# Nanobody swaps against a bacterial class II aminoacyl-tRNA synthetase domain protein

The target was a bacterial protein containing an aminoacyl-transfer RNA synthetase class-II family profile domain.

Target sequence, possibly one domain of the protein: MYLKRLIIGGIDRVYELSKDFRNEGMDRNHNPEFTMLEWYEAYSDYNDQMNRVEDIIRFAANSIDKMKFDWGDVSIDLSKKFDRKPYLDLLKDATGEDLLEADIKKLRSVCKENSIEISNKENYGQLLDELMRRLVEPNLTQPVFIIDHPREISPLAKSHRSGEVKLVERFELFIGGAEFANSFSELNDPLDQRDRLENQAKLREKGDDEAQPIDDSFIEAMECGMPPTGGVGLGVDRLVMLLTNNRSIRDVLLFPAMRNI

Starting nanobody, numbered sequentially along the chain: EVQLAESGGGLVEPGGSLRLSCAASGRTNHNMIMGWGRQAPGKQRELVATIFFNGAKDYVDSVKGRFTISRDNAKNTVYLQMNSLKPEDTAVYYCNALDFESAFEVEQSWGQGTQVTVSS

Predicted complex (target, then binder):
Amino acid sequence: MYLKRLIIGGIDRVYELSKDFRNEGMDRNHNPEFTMLEWYEAYSDYNDQMNRVEDIIRFAANSIDKMKFDWGDVSIDLSKKFDRKPYLDLLKDATGEDLLEADIKKLRSVCKENSIEISNKENYGQLLDELMRRLVEPNLTQPVFIIDHPREISPLAKSHRSGEVKLVERFELFIGGAEFANSFSELNDPLDQRDRLENQAKLREKGDDEAQPIDDSFIEAMECGMPPTGGVGLGVDRLVMLLTNNRSIRDVLLFPAMRNI
Amino acid sequence: EVQLAESGGGLVEPGGSLRLSCAASGRTNHNMIMGWGRQAPGKQRELVATIFFNGAKDYVDSVKGRFTISRDNAKNTVYLQMNSLKPEDTAVYYCNALDFESAFEVEQSWGQGTQVTVSS
Repeated sequence: MYLKRLIIGGIDRVYELSKDFRNEGMDRNHNPEFTMLEWYEAYSDYNDQMNRVEDIIRFAANSIDKMKFDWGDVSIDLSKKFDRKPYLDLLKDATGEDLLEADIKKLRSVCKENSIEISNKENYGQLLDELMRRLVEPNLTQPVFIIDHPREISPLAKSHRSGEVKLVERFELFIGGAEFANSFSELNDPLDQRDRLENQAKLREKGDDEAQPIDDSFIEAMECGMPPTGGVGLGVDRLVMLLTNNRSIRDVLLFPAMRNI
Repeated sequence: EVQLAESGGGLVEPGGSLRLSCAASGRTNHNMIMGWGRQAPGKQRELVATIFFNGAKDYVDSVKGRFTISRDNAKNTVYLQMNSLKPEDTAVYYCNALDFESAFEVEQSWGQGTQVTVSS
């Protein structure tokens, strides 16, 4: 990660506003350009970054008088403190199951009990993602941070300060049933990072295209000393769509993709 | 991955009507944005109508008041009602879906297209 290298090099706060080009392996369709704001701040954690994301969104919303607005059939209110809800608590509310100690067989059983079709080729993380995507995310209307994700789906995030080895310091922001931000307390232990990336390489060999590749040069940079760091990715186009009630989608997302066909 | 299947194209006289259908299958999401693009011979594909997961709709100016997009969420199907058709509406019409899998990842899918021909 280029921005994290700048943190390691002693620059305390860095950001980039960029178009993210996701040309994935076997996908024959052209994926549209998508604008992302990414930043890193040394000597911060994901709690600091939840506050910063909240402040940025409120600043943008207030500047166009959209602190409260209708979004289809519902009203969204950005003026209240955004809720923070643990990942597994949300799944427990939706499924009735405490999944912290669940193995993959348990996850398959819970998927079947909730009418989620599975092929038995899914790995642990993919099953968790399906449960969240199908049972939880559609109901997340008001702003909410999903926090404290499972380690298996969060290879770049620092282990949770509580000592619970199965959880990491991560959040995702949801508004109106859609994700707007993803953030970590950045993992800065090079031995742990290598172990996580080696496990991701095994998942990639088994066909998990979302699994992280090994980056030996980044791990070597971390060995020089990475400070505690919070990192955030915020979807700018999606934020603009939210605040303008979807009116900008043609101008931002679809025109670039369509000009090449 | 989402698969899109269009139907309802055909030949129609100026002033006539057609209704296009697009069925989505595969790994669909509640937050998909769906719509219709069209490509006339020798021209670039243009987006003509979009329906958002919250029910909001957007149209290109040249079709406002004539075309209506709608969605049946239970069937994962989107419709384009095309009224008062003009010869300049002649094109291959493509169904489109945008799947927002994360805050900054979007996957766009297009169908195979259905021909609409408006001629006297």

Every structure and binding outcome here was computed, with no experimental measurement behind it.

## The CDR3 loop

The first design was Glu101Leu + Phe104Tyr. In the starting binder, Glu101 sat near the like charge of target Glu210, and Phe104 packed against target Phe34, Met36, Asn182 and Gly233. With these swaps, the complex was predicted to form more readily, and this design became the parent.

Leu101 made no lasting contact, while Tyr104 lay against target Met36, Gly233 and Gly235. Relief of charge repulsion may have helped, as may the fit of a slightly longer ring over glycines, which leave the backbone exposed. Neither swap was tried alone, so the credit could not be divided.

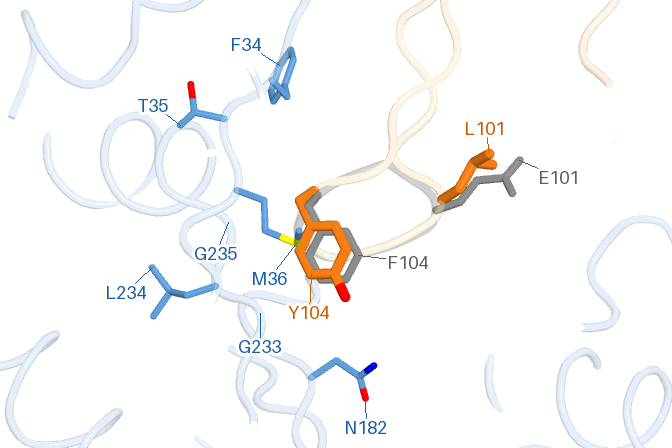
Glu101Leu + Phe104Tyr with target Phe34, Met36, Gly233 and Gly235, showing old side chains in gray, new ones in orange and target residues in blue. Only one of the repeated predictions is pictured each time, with dashes for its possible hydrogen bonds; the description keeps to bonds found in a majority of the models.

Next, Phe100Tyr added a hydroxyl to a binder ring that rested on target Phe34, Arg238 and Met241. This binder was expected to hold the target about as avidly as the parent, which stayed in place. Tyr100 kept Arg238 and Met241 but lost Phe34. The ring apparently did the useful work, and the hydroxyl brought no net benefit.

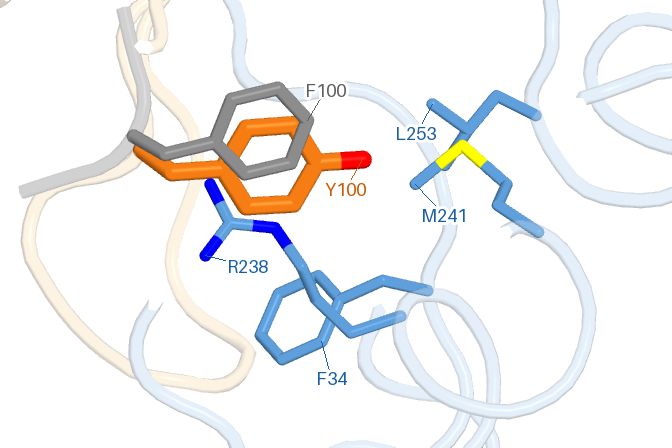
Phe100Tyr with target Phe34, Arg238, Met241 and Leu253.

## CDR2 and its partners in CDR3

Phe52Ile + Ser102Val changed both loops. Binder Phe52 had packed on target Asn246 and Ile249, whereas Ser102 only grazed Glu179 and Arg238. Predicted affinity worsened sharply, and the pair was dropped.

No reliable pose emerged, so there were no new contacts to read. Both incoming residues branch at the beta carbon, which restricts the backbone, and isoleucine lacks the flat face of phenylalanine. Either swap could have been responsible.

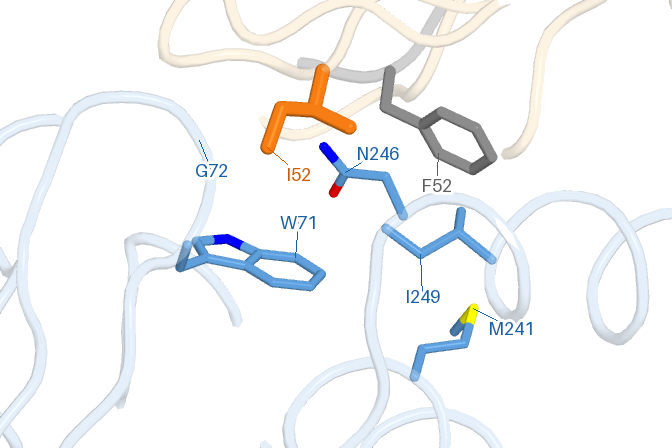
Phe52Ile with target Trp71, Met241, Asn246 and Ile249.

In Asn54Phe + Phe100Trp, both binder side chains grew. Asn54 had leaned on target Trp71 and hydrogen-bonded to Asn245 and Asn246, while Phe100 had touched Phe34, Arg238 and Met241. The modelled complex formed less readily than the parent's, and the swaps were discarded.

Phe54 packed on target Trp71 and Val74, and binder Phe52 also reached Trp71, but the hydrogen bonds were gone. Trp100 kept Arg238 and Met241 while losing Phe34. The extra packing may not have repaid the lost polar contacts, though the bulk of tryptophan could also have cost something.

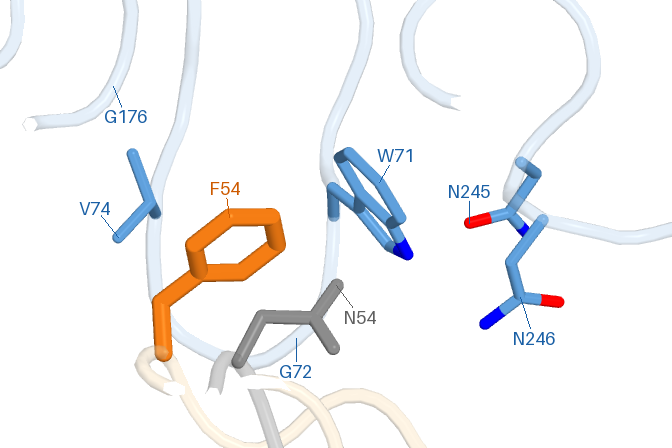
Asn54Phe with target Trp71, Val74, Asn245 and Asn246.

Phe53Gln + Phe100Lys replaced the binder ring lying on target Trp71 and the one set among Phe34, Arg238 and Met241. This binder was expected to bind far less avidly than the parent and was set aside.

It could not be placed on the target with any confidence. Lysine would have brought a positive charge into a largely hydrophobic site beside target Arg238, a plausible penalty, but its effect was not separated from that of Gln53.

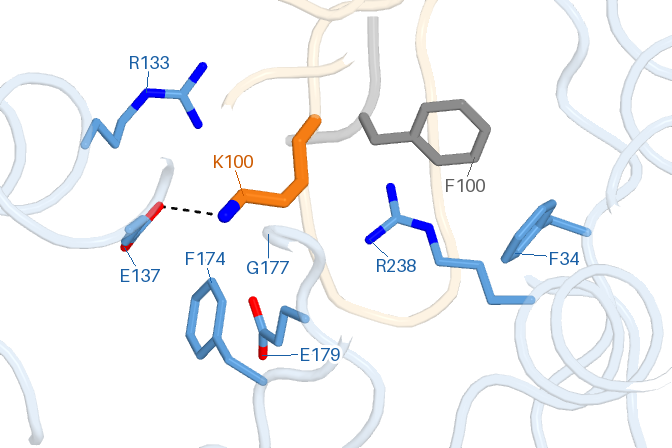
Phe100Lys with target Phe34, Glu137, Glu179 and Arg238.

Asp58Gln removed a charge from CDR2. In the parent, binder Asp58 only brushed target Arg247 and Arg250, although it had formed a salt bridge with Arg250 in the starting model. Computed affinity worsened, so aspartate stayed.

Gln58 hydrogen-bonded to target Asn246 and the backbone of Arg247, and the whole pose shifted. Binder Asn96 and Leu98 met Arg247, but Glu1 came near the like charge of target Glu24, and Tyr104 lost Gly235. An acid facing this basic patch probably helped to position the binder, even without close contact.

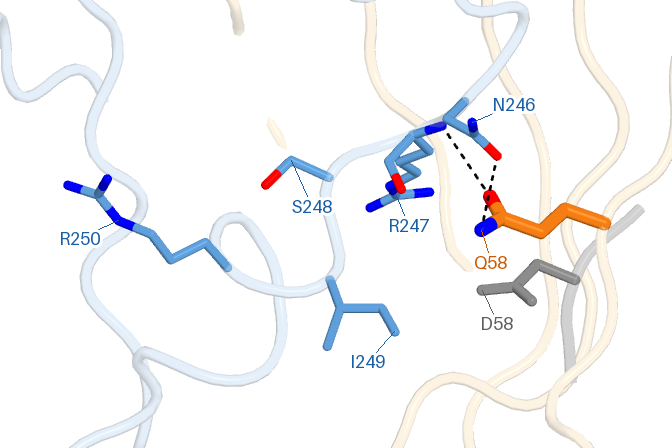
Asp58Gln with target Asn246, Arg247, Ile249 and Arg250.

Asn54Asp changed the binder amide that touched target Trp71 and hydrogen-bonded to Asn245 and Asn246. Upon this swap, the complex was predicted to form less readily, and the parent was retained.

Asp54 still packed on Trp71 but made neither hydrogen bond. Aspartate has nearly the shape of asparagine, yet its side chain cannot donate a hydrogen bond and is costlier to strip of water. Since Phe54 had lost the same bonds, the amide itself seemed to be what this site favored.

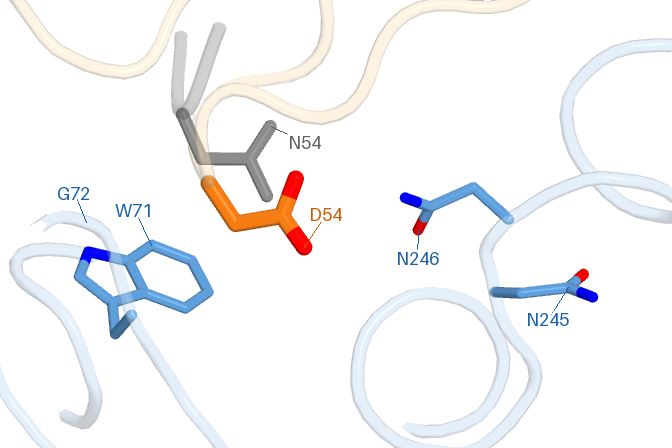
Asn54Asp with target Trp71, Gly72, Asn245 and Asn246.

## The CDR1 loop

Thr28Trp put a large ring on a binder residue whose backbone hydrogen-bonded to target Arg133. The design was expected to bind about as avidly as the parent and was not adopted.

The backbone bond survived, and the indole found no partner. Elsewhere, binder Leu98 gained packing on target Ile249, while Arg27 lost its packing on Arg133. A contact made through the main chain could apparently tolerate a very different side chain.

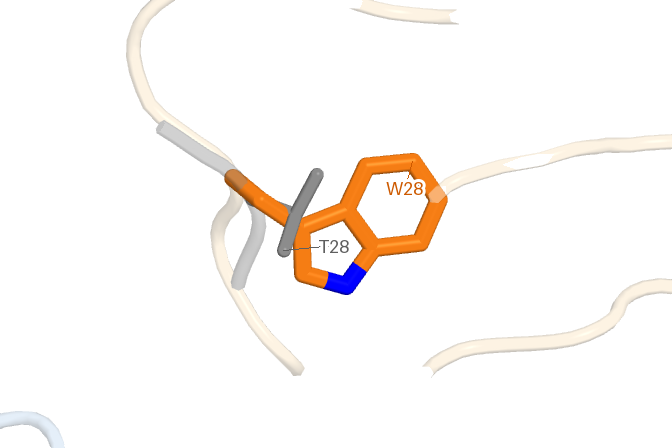
Thr28Trp, with no target residue close enough to be drawn.

Thr28His + Asn31Phe changed that position again, along with binder Asn31, which lay at the fringe of target Gly177, Ala178 and Arg238. Predicted affinity worsened, and neither swap was kept.

Phe31 packed on target Trp71, Ala178 and Met241. Binder Arg45 and Asp58 gained packing on Ile261 and Arg250, and the Ala103 backbone bonded to Arg238. However, His28 lost the bond to Arg133, binder His30 came off Glu137, and Tyr104 came off Gly235. The new ring may have wedged CDR1 out of position, although His28 could not be cleared of blame.

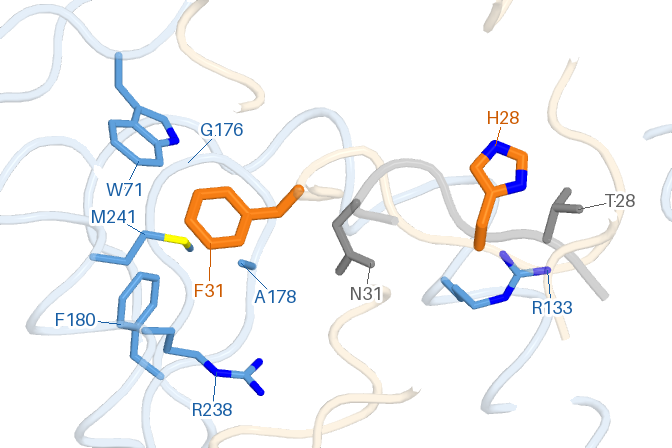
Thr28His + Asn31Phe with target Trp71, Arg133, Ala178, Arg238 and Met241.

Asn31Asp placed a charge on the same binder residue, with its glancing approach to target Gly177, Ala178 and Arg238. The modelled complex formed more readily, and this design became the parent.

Asp31 made a salt bridge with Arg238. Binder Leu47 and Leu98 also gained packing on target Leu253 and Ile249, and the backbone of Gln108 bonded to the target's own Asn31. The likely benefit was a complementary charge with no added bulk. The same substitution had cost hydrogen bonds at position 54, but here an arginine was within reach.

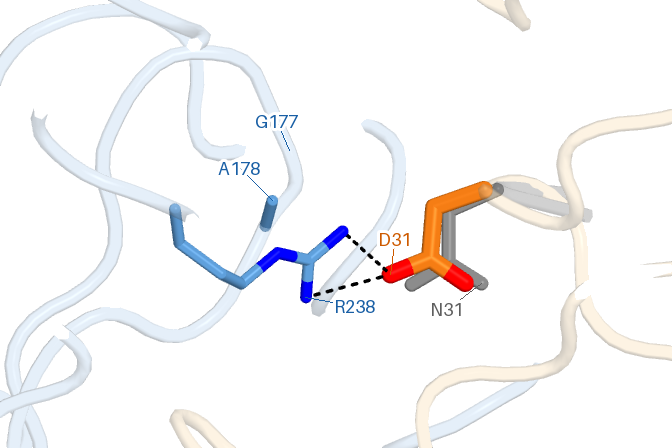
Asn31Asp with target Gly177, Ala178 and Arg238.

## Contacts along CDR1 and CDR3

Asn29His + Tyr104Pro altered binder Asn29, which hydrogen-bonded to target Arg133, and Tyr104, which covered Met36, Gly233 and Gly235. This binder was expected to bind much less avidly than the parent and went no further.

Its placement was too uncertain to interpret. Proline would have removed the broad ring and constrained the CDR3 backbone, making it a natural suspect, but His29 might also have disturbed the contact with Arg133.

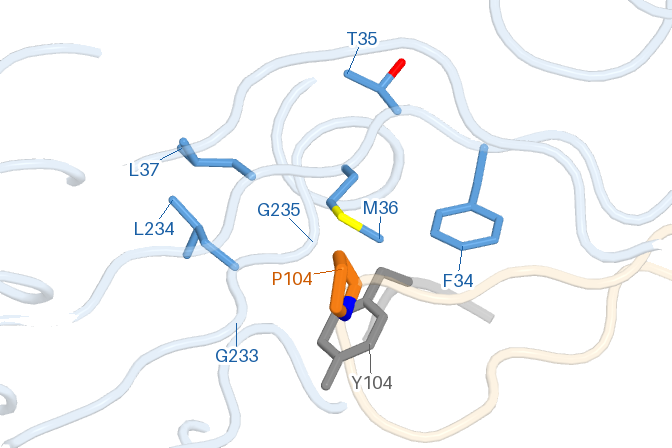
Tyr104Pro with target Phe34, Met36, Gly233 and Gly235.

Ser102Gly removed a binder side chain that scarcely reached target Glu179 and Arg238. Computed affinity was roughly maintained, and the parent kept its serine.

The Gly102 backbone hydrogen-bonded to Arg238, and binder Ala103 gained packing on target Ala181. Binder Leu47 traded Leu253 for Phe255, while Leu98 lost Ile249 and Glu107 lost target Asn31. These gains and losses seemed to cancel, suggesting that the serine side chain contributed little.

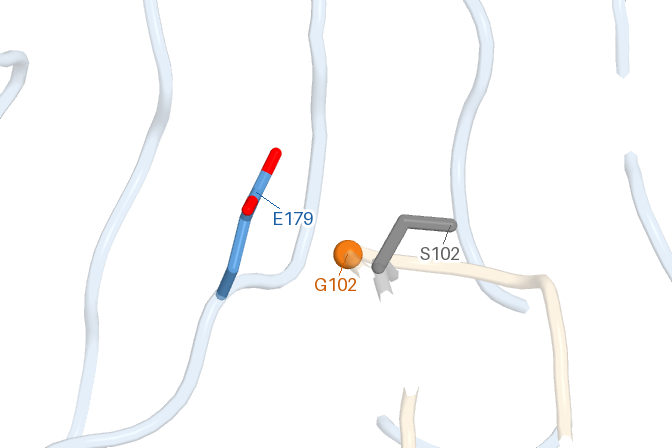
Ser102Gly beside target Glu179.

Asp99Leu replaced a CDR3 acid that had no persistent contact with the target. With this swap, the complex was predicted to form more readily, and the design became the parent.

Leu99 made no persistent contact either. Instead, binder Arg27 gave up packing on target Arg133 and formed a salt bridge with Glu210, while Leu101 settled against Arg22. The local contacts did not explain the gain, which may have come indirectly from a change in the loops' shape or charge.

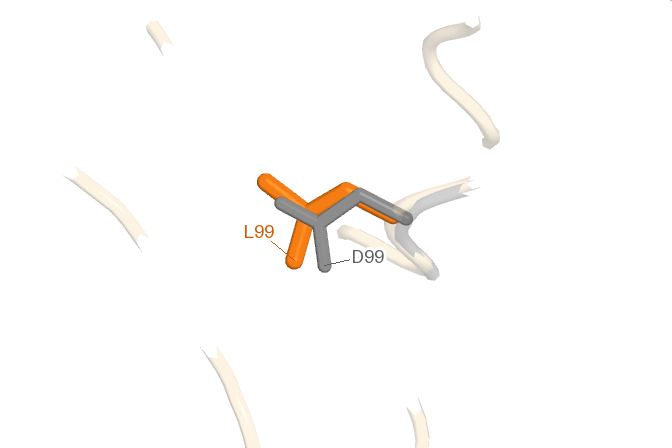
Asp99Leu, with no target residue near enough to appear.

## The CDR2 edge at target Trp71

Phe53Pro removed the binder ring that packed on target Trp71 and Ala178. The design was expected to bind about as avidly as the parent, which was retained.

Pro53 had no stable contact, so the ring's packing appeared dispensable. In hindsight, this pointed toward Lys100 as the larger problem in Phe53Gln + Phe100Lys, although glutamine and proline need not behave alike.

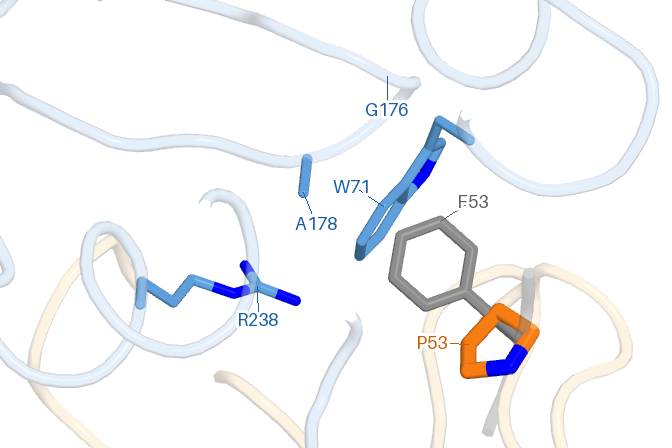
Phe53Pro with target Trp71, Gly176, Ala178 and Arg238.

## What this target wants from a binder

The best design carried Asn31Asp + Asp99Leu + Glu101Leu + Phe104Tyr. It was predicted to bind far better than the starting nanobody, though confidence in its modelled interface was only moderate.

Final sequence: EVQLAESGGGLVEPGGSLRLSCAASGRTNHDMIMGWGRQAPGKQRELVATIFFNGAKDYVDSVKGRFTISRDNAKNTVYLQMNSLKPEDTAVYYCNALLFLSAYEVEQSWGQGTQVTVSS

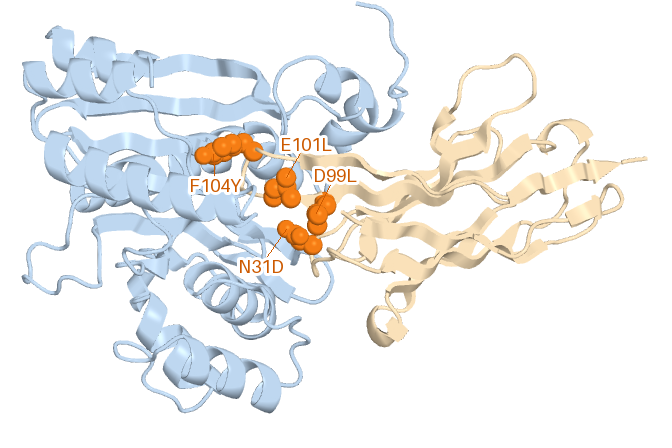
The final complex, with the target in pale blue, the binder in pale orange and the side chains that differ from the start as orange spheres.

The predictions favored a hydrophobic CDR3, with phenylalanine or tyrosine at binder position 100 against target Arg238 and Met241, and an aromatic ring at 104 over Met36, Gly233 and Gly235. They preferred leucine to an acid at 99 and, in the one pairing tested, at 101. Binder Leu98 and Val106 covered target Pro32 and Phe34, framework Leu47 met Leu253 and Leu254, and His30 rested on Glu137 and Pro138, but these were never varied.

Around that core, the models favored matched polar groups: aspartate at binder position 31 for target Arg238, aspartate at 58 for Arg250, and asparagine at 54 for Asn245 and Asn246. Positions 28, 53 and 102 each tolerated a swap without predicted gain.

The predictions argued against removing the acid at 58 or the amide at 54, and against assuming that extra aromatic packing would help. Ile52, Lys100 and Pro104 each appeared in a design with a large predicted loss and were best avoided, although none was tested alone.